Engineer: The target is an XRE family transcriptional regulator from Bacillales: MPINGYPKFKSYLVEFGIRQEEVAEILGMSREKLNTILNGRRNADFSMSEIIVLADRFKWSPEDVDRIFFTQNVANMQR

The starting antibody Fv, numbered sequentially along each chain, is: VH: EVQLVQSGAEVKKPGASVKVSCKASGYTFTNSVMHWVRQAPGQGLEWMGRIIVWDGDTNYAQKFQGRVTMTRDTSISTAYMELSRLRSDDTAVYYCARSPFEYWGQGTLVTVSS VL: QSVLTQPPSVSEAPRQRVTISCSGSSSNIGRNSVHWYQQLPGKAPKLLIYYDDRRAAGVSDRFSGSKSGTSASLAISGLQSEDEADYYCAAWEGDSVYKVFGGGTKLTVL

This is the structural model for those sequences.
């Protein structure tokens, strides 16, 4: 279960001017479904296959993928 | 160049099955999402479903649930759509399209006649 | 019956402007982005507008999209004979992976 969704990915999208709608269409889902995942609602999460699709589309390095999707809020993990 | 090349036209009898292929080139097939859309003669577009190529995860429109199967063979970069228990109203052009729908196959006419 | 409602046909003179409407509901257009596809006679559909108002690569700025509430519009200015085609709106349904299309609108340039 993702804690607080994907705030680093949301920040990445804002920084690079990428619209959430673009991400949703690449993944073949509604923007509303994507928003649910990004905000961590209803225990929604990205699958590994979805992350792979995005990484290819945006030409992410393994380091980018780790930073955006797999690095958790350190405060939550250190409790 | 991204290309999606589909198998040729088919003529089927009611009750049979058809399997349409869509061979991808010009991109990393495994890291993509493929949709299938059909169009009956003189009618509009109808979304059938999609497959996430990497793990084969599928979602189908309710109308086709139980009759459609979408698969892929990553070794030959090919997606497949199989529609079973064909009826005359399944006569249509069937398209594959890669998310986000910027690239479409040329279409495959499937005719179901008794 | 299409989930998204479009006029069956529209026509307008060359060099003029036409709009094509797309009417949906709170569960599709009201929540999700609208996309537009052009289908030339005998050809596969082509993505024209995505995310309500963004043009796909290579699409002329004569094409524009807009959305208000549960309705969307495609506008085509400076009409040319090569714009004669069928035009489809589409949107995702709810918070799902299900896409719905409009019934299509045939544009004639007269």
């Amino acid at each position: 279960m993702p804690i607080n969704g994907y705030p680093k990915f949301k920040s990445y999208l804002v920084e690079f001017g990428i619209r959430q709608e673009e991400v949703a269409e690449i993944l073949g889902m509604s923007r509303e479904k994507l928003n649910t995942i990004l905000n961590g609602r209803r225990n929604a999460d990205f699958s590994m296959s979805e992350i792979i699709v995005l990484a290819d589309r945006f030409k992410w390095s393994p380091e980018d993928v780790d930073r955006i999707f797999f690095t958790q809020n350190v405060a939550n993990m250190q409790r | 160049e991204v290309q999606l090349v589909q198998s040729g036209a088919e003529v089927k009898k009611p009750g049979a099955s058809v399997k349409v292929s869509c061979k991808a080139s010009g991109y990393t097939f495994t890291n993509s999402v493929m949709h299938w859309v059909r169009q009956a003669p003189g009618q509009g577009l109808e979304w059938m479903g999609r497959i996430i190529v990497w793990d084969g995860d599928t979602n189908y429109a309710q109308k086709f649930q139980g009759r459609v199967t979408m698969t892929r063979d990553t070794s030959i970069s090919t997606a497949y759509m199989e529609l079973s228990r064909l009826r005359s109203d399944d006569t249509a052009v069937y398209y594959c399209a890669r998310s986000p729908f910027e690239y479409w196959g040329q279409g495959t006419l499937v005719t179901v006649s008794s | 019956q299409s989930v998204l409602t479009q006029p069956p046909s529209v026509s307008e003179a060359p060099r003029q402007r036409v709009t094509i409407s797309c009417s949906g509901s709170s569960s599709n257009i009201g929540r999700n982005s609208v996309h537009w596809y052009q289908q030339l006679p005998g050809k596969a559909p082509k993505l024209l507008i995505y995310y309500d108002d963004r043009r796909a690569a290579g699409v002329s700025d004569r094409f524009s999209g807009s959305k208000s509430g549960t309705s969307a519009s495609l506008a085509i200015s400076g009409l040319q004979s090569e714009d004669e085609a069928d035009y489809y709106c589409a949107a995702w349904e709810g918070d799902s992976v299900y896409k719905v299309f409009g019934g299509g609108t045939k544009l004639t340039v007269l």

Analyst: All structures and binding outcomes here are computed, with no experimental measurements behind them.

Engineer: With heavy R50→V, heavy F101→G and light D95→T, is the binder predicted to attach better than before?

Analyst: No, it is predicted to attach far less well. Heavy R50 and F101 only graze the target, while light D95 in CDR-L3 forms a salt bridge with target R42. The candidate has no reliable pose, so the damage cannot be traced to one substitution.

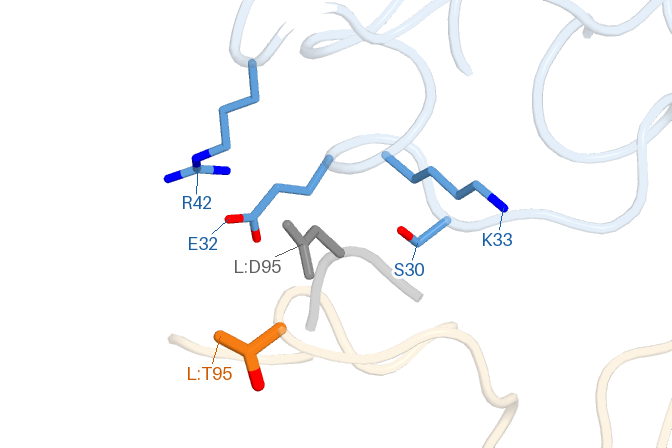
Light D95→T beside target S30, E32, K33 and R42, with the old side chain gray, the new one orange and target residues blue. Only one of the repeated predictions is pictured each time, with dashes for its possible hydrogen bonds; some don't hold up in repeat predictions, and the text doesn't count them.

Engineer: Is weaker binding predicted with heavy W54→Y?

Analyst: No, comparable binding is predicted. Either ring in CDR-H2 rests against target S49 and I52, although heavy N31 loses its hydrogen bond to target D56. Tryptophan stays.

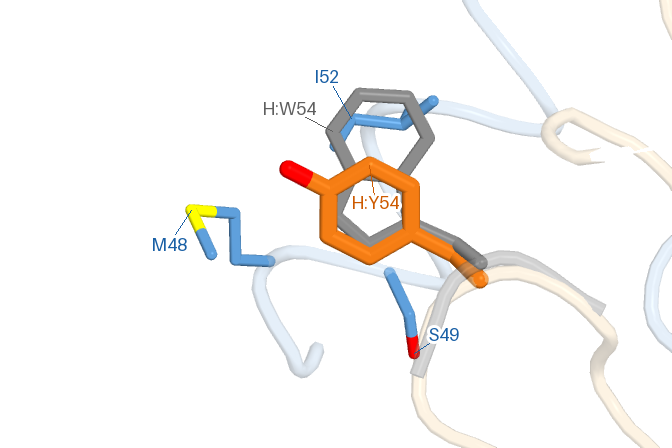
Heavy W54→Y beside target M48, S49 and I52.

Engineer: Is light K99→Y modelled as a stronger binder, a weaker one or no change?

Analyst: Weaker, as modelled. The CDR-L3 lysine forms a salt bridge with target E25, whereas tyrosine finds no lasting contact. Losing that charge pair probably explains the drop.

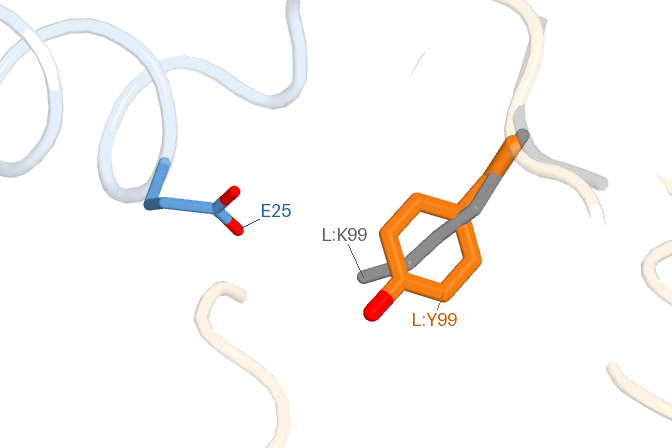
Light K99→Y beside target E25.

Engineer: How does light R54→E fare?

Analyst: About equally, by prediction. The CDR-L2 arginine lies against target R19, positive beside positive. Glutamate removes that repulsion but hardly reaches R19, so the effects may cancel. Arginine stays.

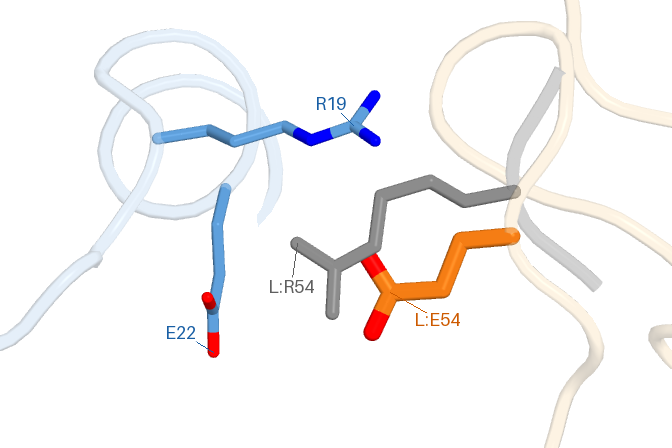
Light R54→E beside target R19 and E22.

Engineer: How does heavy N31→M with light Y51→R compare in predicted affinity?

Analyst: It is predicted to fall short. In CDR-H1, methionine still touches target I52 and D56 but loses the hydrogen bond to D56. In CDR-L2, arginine keeps the tyrosine's contact with target E21 and E22 but brings positive charge near target R19. Either could hurt.

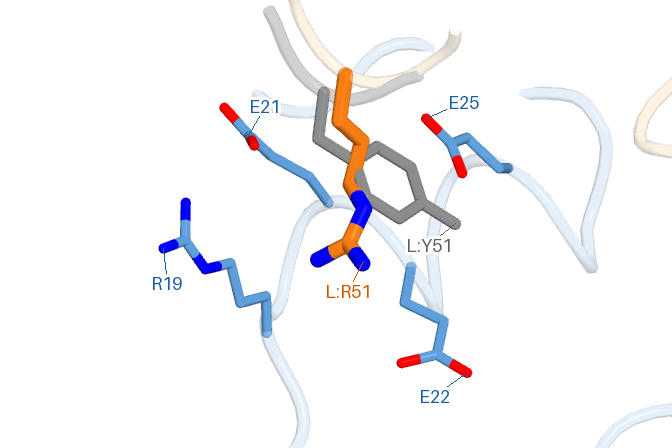
Light Y51→R beside target R19, E21, E22 and E25.

Engineer: True or false: light R54→K would outperform the best design so far.

Analyst: False, the predictions tie. Lysine loses the packing against target R19 and keeps the like charge. Since glutamate also ties, charge here seems unimportant in this pose. The starting design stands.

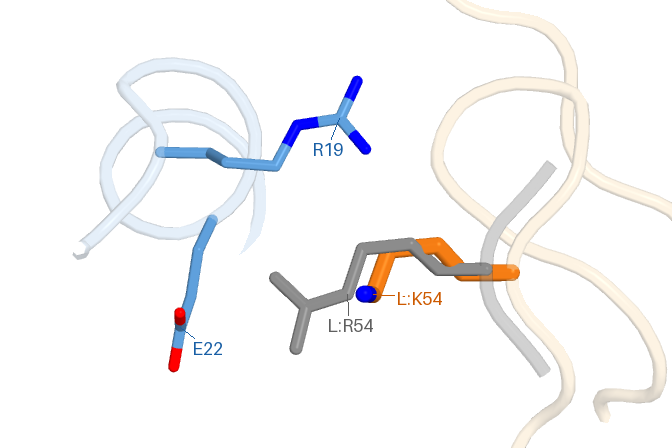
Light R54→K beside target R19 and E22.

Engineer: Is the binder expected to attach better after heavy W54→Y with light R31→S?

Analyst: Yes, it is predicted to, and both substitutions carry forward. Tyrosine keeps the contacts with target S49 and I52. In CDR-L1, a salt bridge to target E32 gives way to a hydrogen bond from the serine's backbone to target R31. Tyrosine alone is neutral, so serine is the likelier cause, perhaps because a small, uncharged residue fits better near that arginine.

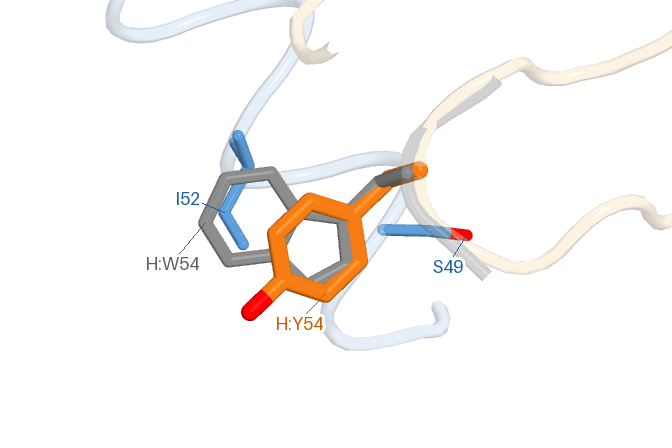
Heavy W54→Y beside target S49 and I52.

Engineer: Is light K99→R expected to bind less well?

Analyst: No, better binding is expected, making this the best design so far. The salt bridge to target E25 persists and the binder shifts. Heavy R50 now hydrogen-bonds to the backbone of target G28, and heavy I52 moves from target S49 to G28. Arginine's longer reach and broader charged group may allow this seating.

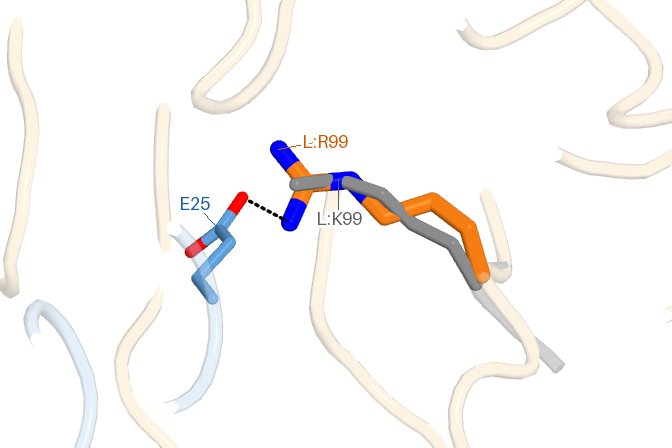
Light K99→R beside target E25, with the two designs superimposed.

Engineer: Stronger, weaker or unchanged: heavy Y54→W, light W92→I and light Y98→G?

Analyst: Stronger in the prediction, and all three carry forward. Tryptophan covers target L27 and E50 as well as the tyrosine's S49 and V53. In CDR-L3, isoleucine touches target E21 in addition to E25, and light V97 gains contact with target S30. Neither residue at light 98 holds a steady contact, so any effect there is probably indirect. This candidate cannot apportion the credit.

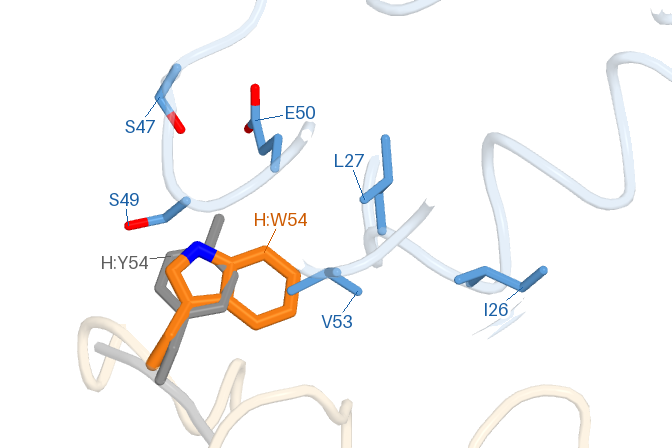
Heavy Y54→W beside target L27, S49, E50 and V53.

Engineer: How does heavy W54→Y fare alongside light S31→R and light D95→N?

Analyst: Far worse, by prediction, with no dependable pose. The substitutions disturb the tryptophan's patch, the serine that bonds to target R31, and the aspartate that hydrogen-bonds to the backbone of target R31 and E32. Adding positive charge and removing negative charge near that arginine may be the trouble.

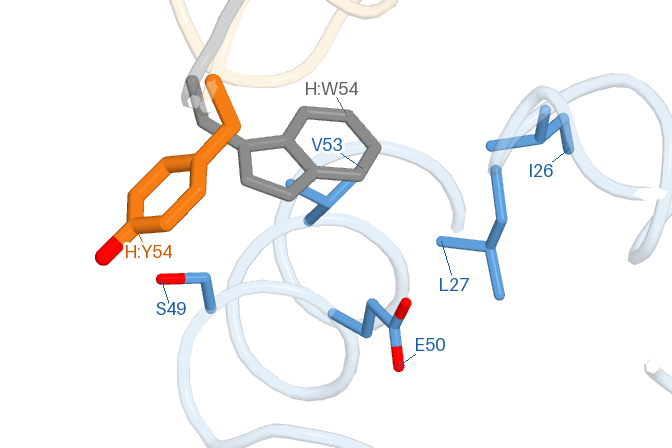
Heavy W54→Y beside target L27, S49, E50 and V53, with the two designs superimposed.

Engineer: How does heavy R98→L compare with the best design so far?

Analyst: Its predicted affinity matches closely. Leucine removes a like charge near target R57 at the base of CDR-H3 but makes no steady contact itself. The repulsion apparently costs little, and arginine stays.

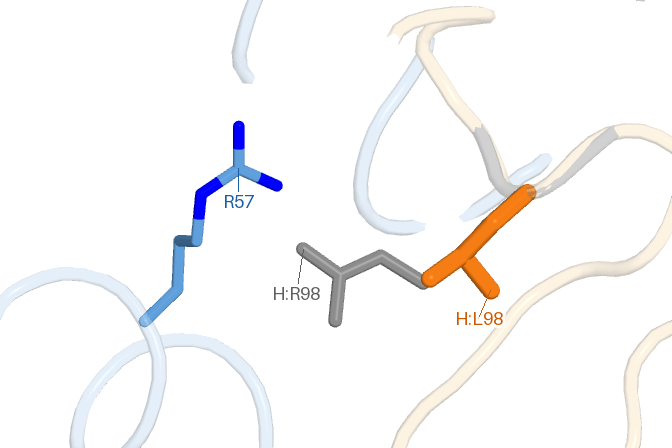
Heavy R98→L beside target R57.

Engineer: True or false: heavy I52→M is predicted to bind better.

Analyst: False, they are predicted to tie. Both hydrophobic side chains lie against target G28 from CDR-H2, though heavy W54 loses touch with target E50. Isoleucine stays.

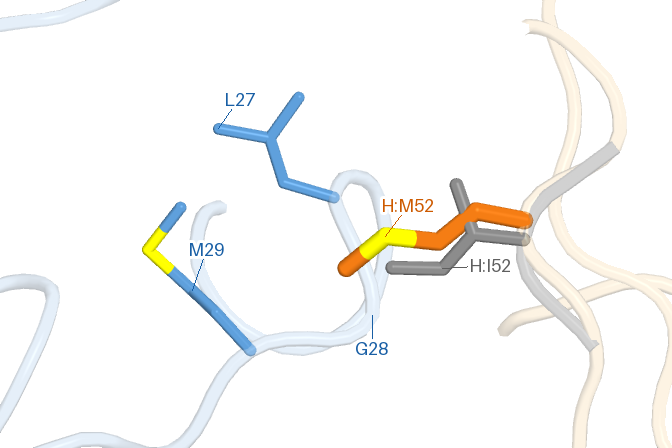
Heavy I52→M beside target L27, G28 and M29.

Engineer: Is heavy P100→F expected to make the binder attach better?

Analyst: No, predicted attachment is far poorer. The CDR-H3 proline sits against target E25. With phenylalanine the binder moves, placing the ring against target I52, A55, P62 and V65 and pulling heavy V33 off target L27 and G28. The original site probably cannot fit so large a residue, or the loop needs proline's rigidity.

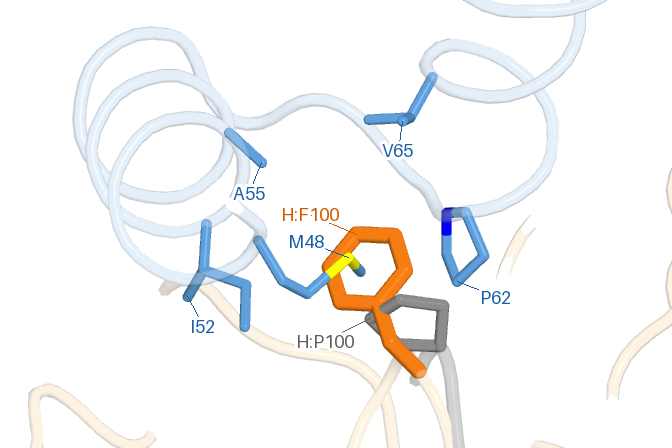
Heavy P100→F beside target I52, A55, P62 and V65, with the two designs superimposed.

Engineer: Is weaker binding expected from heavy S99→R with light Y51→Q?

Analyst: Yes, much weaker binding is predicted. The CDR-H3 serine hydrogen-bonds to target R57 and the backbone of E25, while arginine loses both bonds and crowds R57 with a like charge. Glutamine bonds to target E22 but gives up the tyrosine's bonds to R19 and E25. The pose shifts, and light R54 loses a salt bridge to target E22. Either substitution could be responsible.

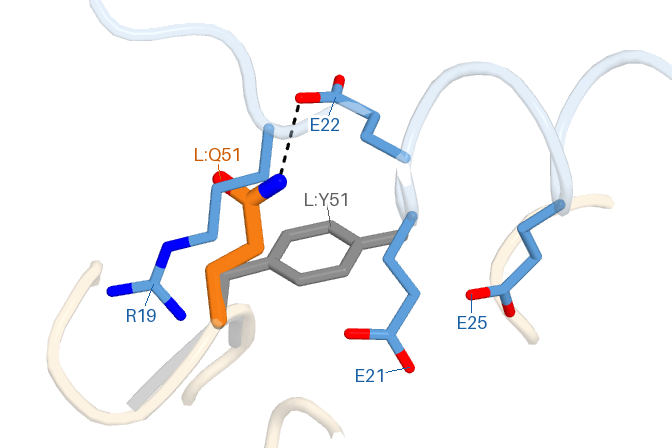
Light Y51→Q beside target R19, E21, E22 and E25.

Engineer: Stronger, weaker or unchanged: heavy V33→P, light S33→G and light R99→G?

Analyst: Much weaker, as computed, and no trustworthy pose emerges. Heavy V33 in CDR-H1 rests on target L27 and G28, light S33 in CDR-L1 hydrogen-bonds to target R19 and E21, and light R99 pairs with target E25. Glycines cannot supply those side-chain bonds, and proline constrains the backbone, but the individual costs are unknown.

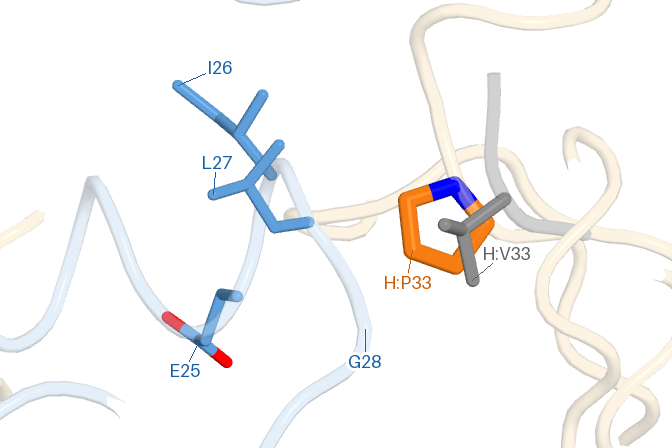
Heavy V33→P beside target E25, I26, L27 and G28, with the two designs superimposed.

Engineer: How does heavy W54→Y fare alone on the best design so far?

Analyst: About equally, in the prediction, so tryptophan stays. Tyrosine keeps target S49 and V53 and lets go of L27 and E50. This suggests that the light-chain substitutions drive both the gain that accompanies Y54→W and the collapse with light S31→R and D95→N.

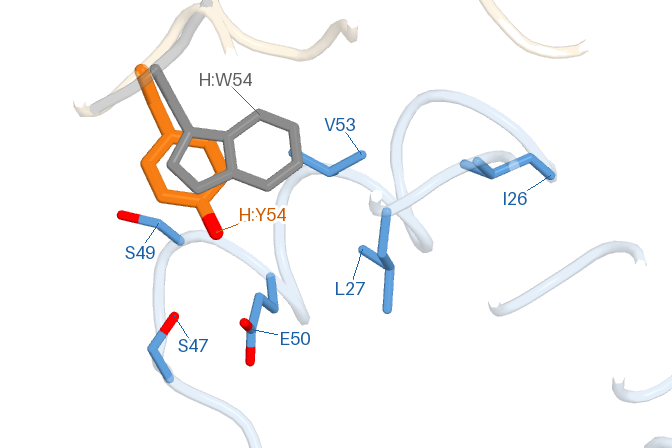
Heavy W54→Y beside target L27, S49, E50 and V53.

Engineer: How does light S31→D with light R99→Q compare in predicted affinity?

Analyst: It falls short in the prediction. Aspartate preserves the backbone hydrogen bond to target R31, but glutamine only brushes target E25. The lost salt bridge is the likelier cause, as with tyrosine there, though the two substitutions are not separated.

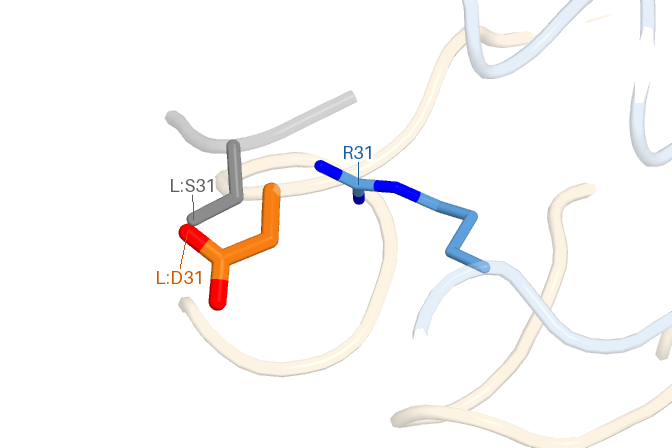
Light S31→D beside target R31.

Engineer: Which design is best overall?

Analyst: The one carrying light R31→S, W92→I, Y98→G and K99→R, with the heavy chain back at its starting sequence. It is predicted to bind far better than the start, with a confidently modelled interface: VH: EVQLVQSGAEVKKPGASVKVSCKASGYTFTNSVMHWVRQAPGQGLEWMGRIIVWDGDTNYAQKFQGRVTMTRDTSISTAYMELSRLRSDDTAVYYCARSPFEYWGQGTLVTVSS VL: QSVLTQPPSVSEAPRQRVTISCSGSSSNIGSNSVHWYQQLPGKAPKLLIYYDDRRAAGVSDRFSGSKSGTSASLAISGLQSEDEADYYCAAIEGDSVGRVFGGGTKLTVL

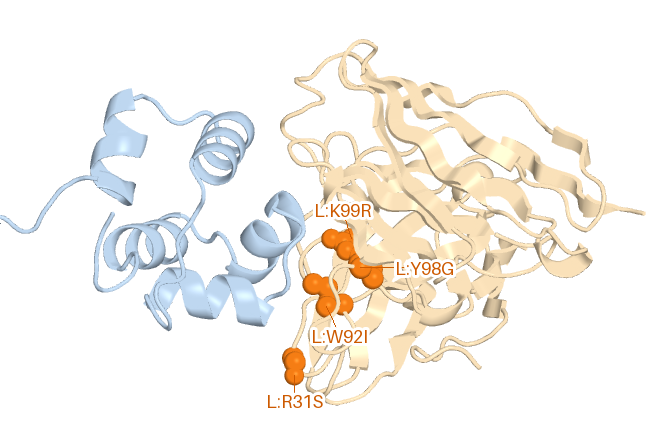
The final complex, with the target pale blue, the binder pale orange and side chains that differ from the start as orange spheres.

Engineer: What does this target want from a binder?

Analyst: The predictions favor an interface centered on target E25. It calls for a positive partner at light 99, preferably arginine, with compact proline at heavy 100 beside it. The favored design also hydrogen-bonds to E25 through light Y51 and heavy S99, and reaches target R19 and E21 through light S33, although these residues are only changed in combinations.

Near target R31 and E32, the predictions favor serine over arginine at light 31, with aspartate retained at light 95. Isoleucine at light 92 and glycine at light 98 are supported as a pair. On the heavy side, V33 covers target L27 and G28, position 52 accepts isoleucine or methionine, and position 54 accepts either tryptophan or tyrosine against target S49 and V53.

The predictions argue against neutralizing light 99 or putting a bulky ring at heavy 100, and more tentatively against new arginines facing target R19, R31 or R57. Simply removing an existing like charge, at light 54 or heavy 98, brings no predicted gain.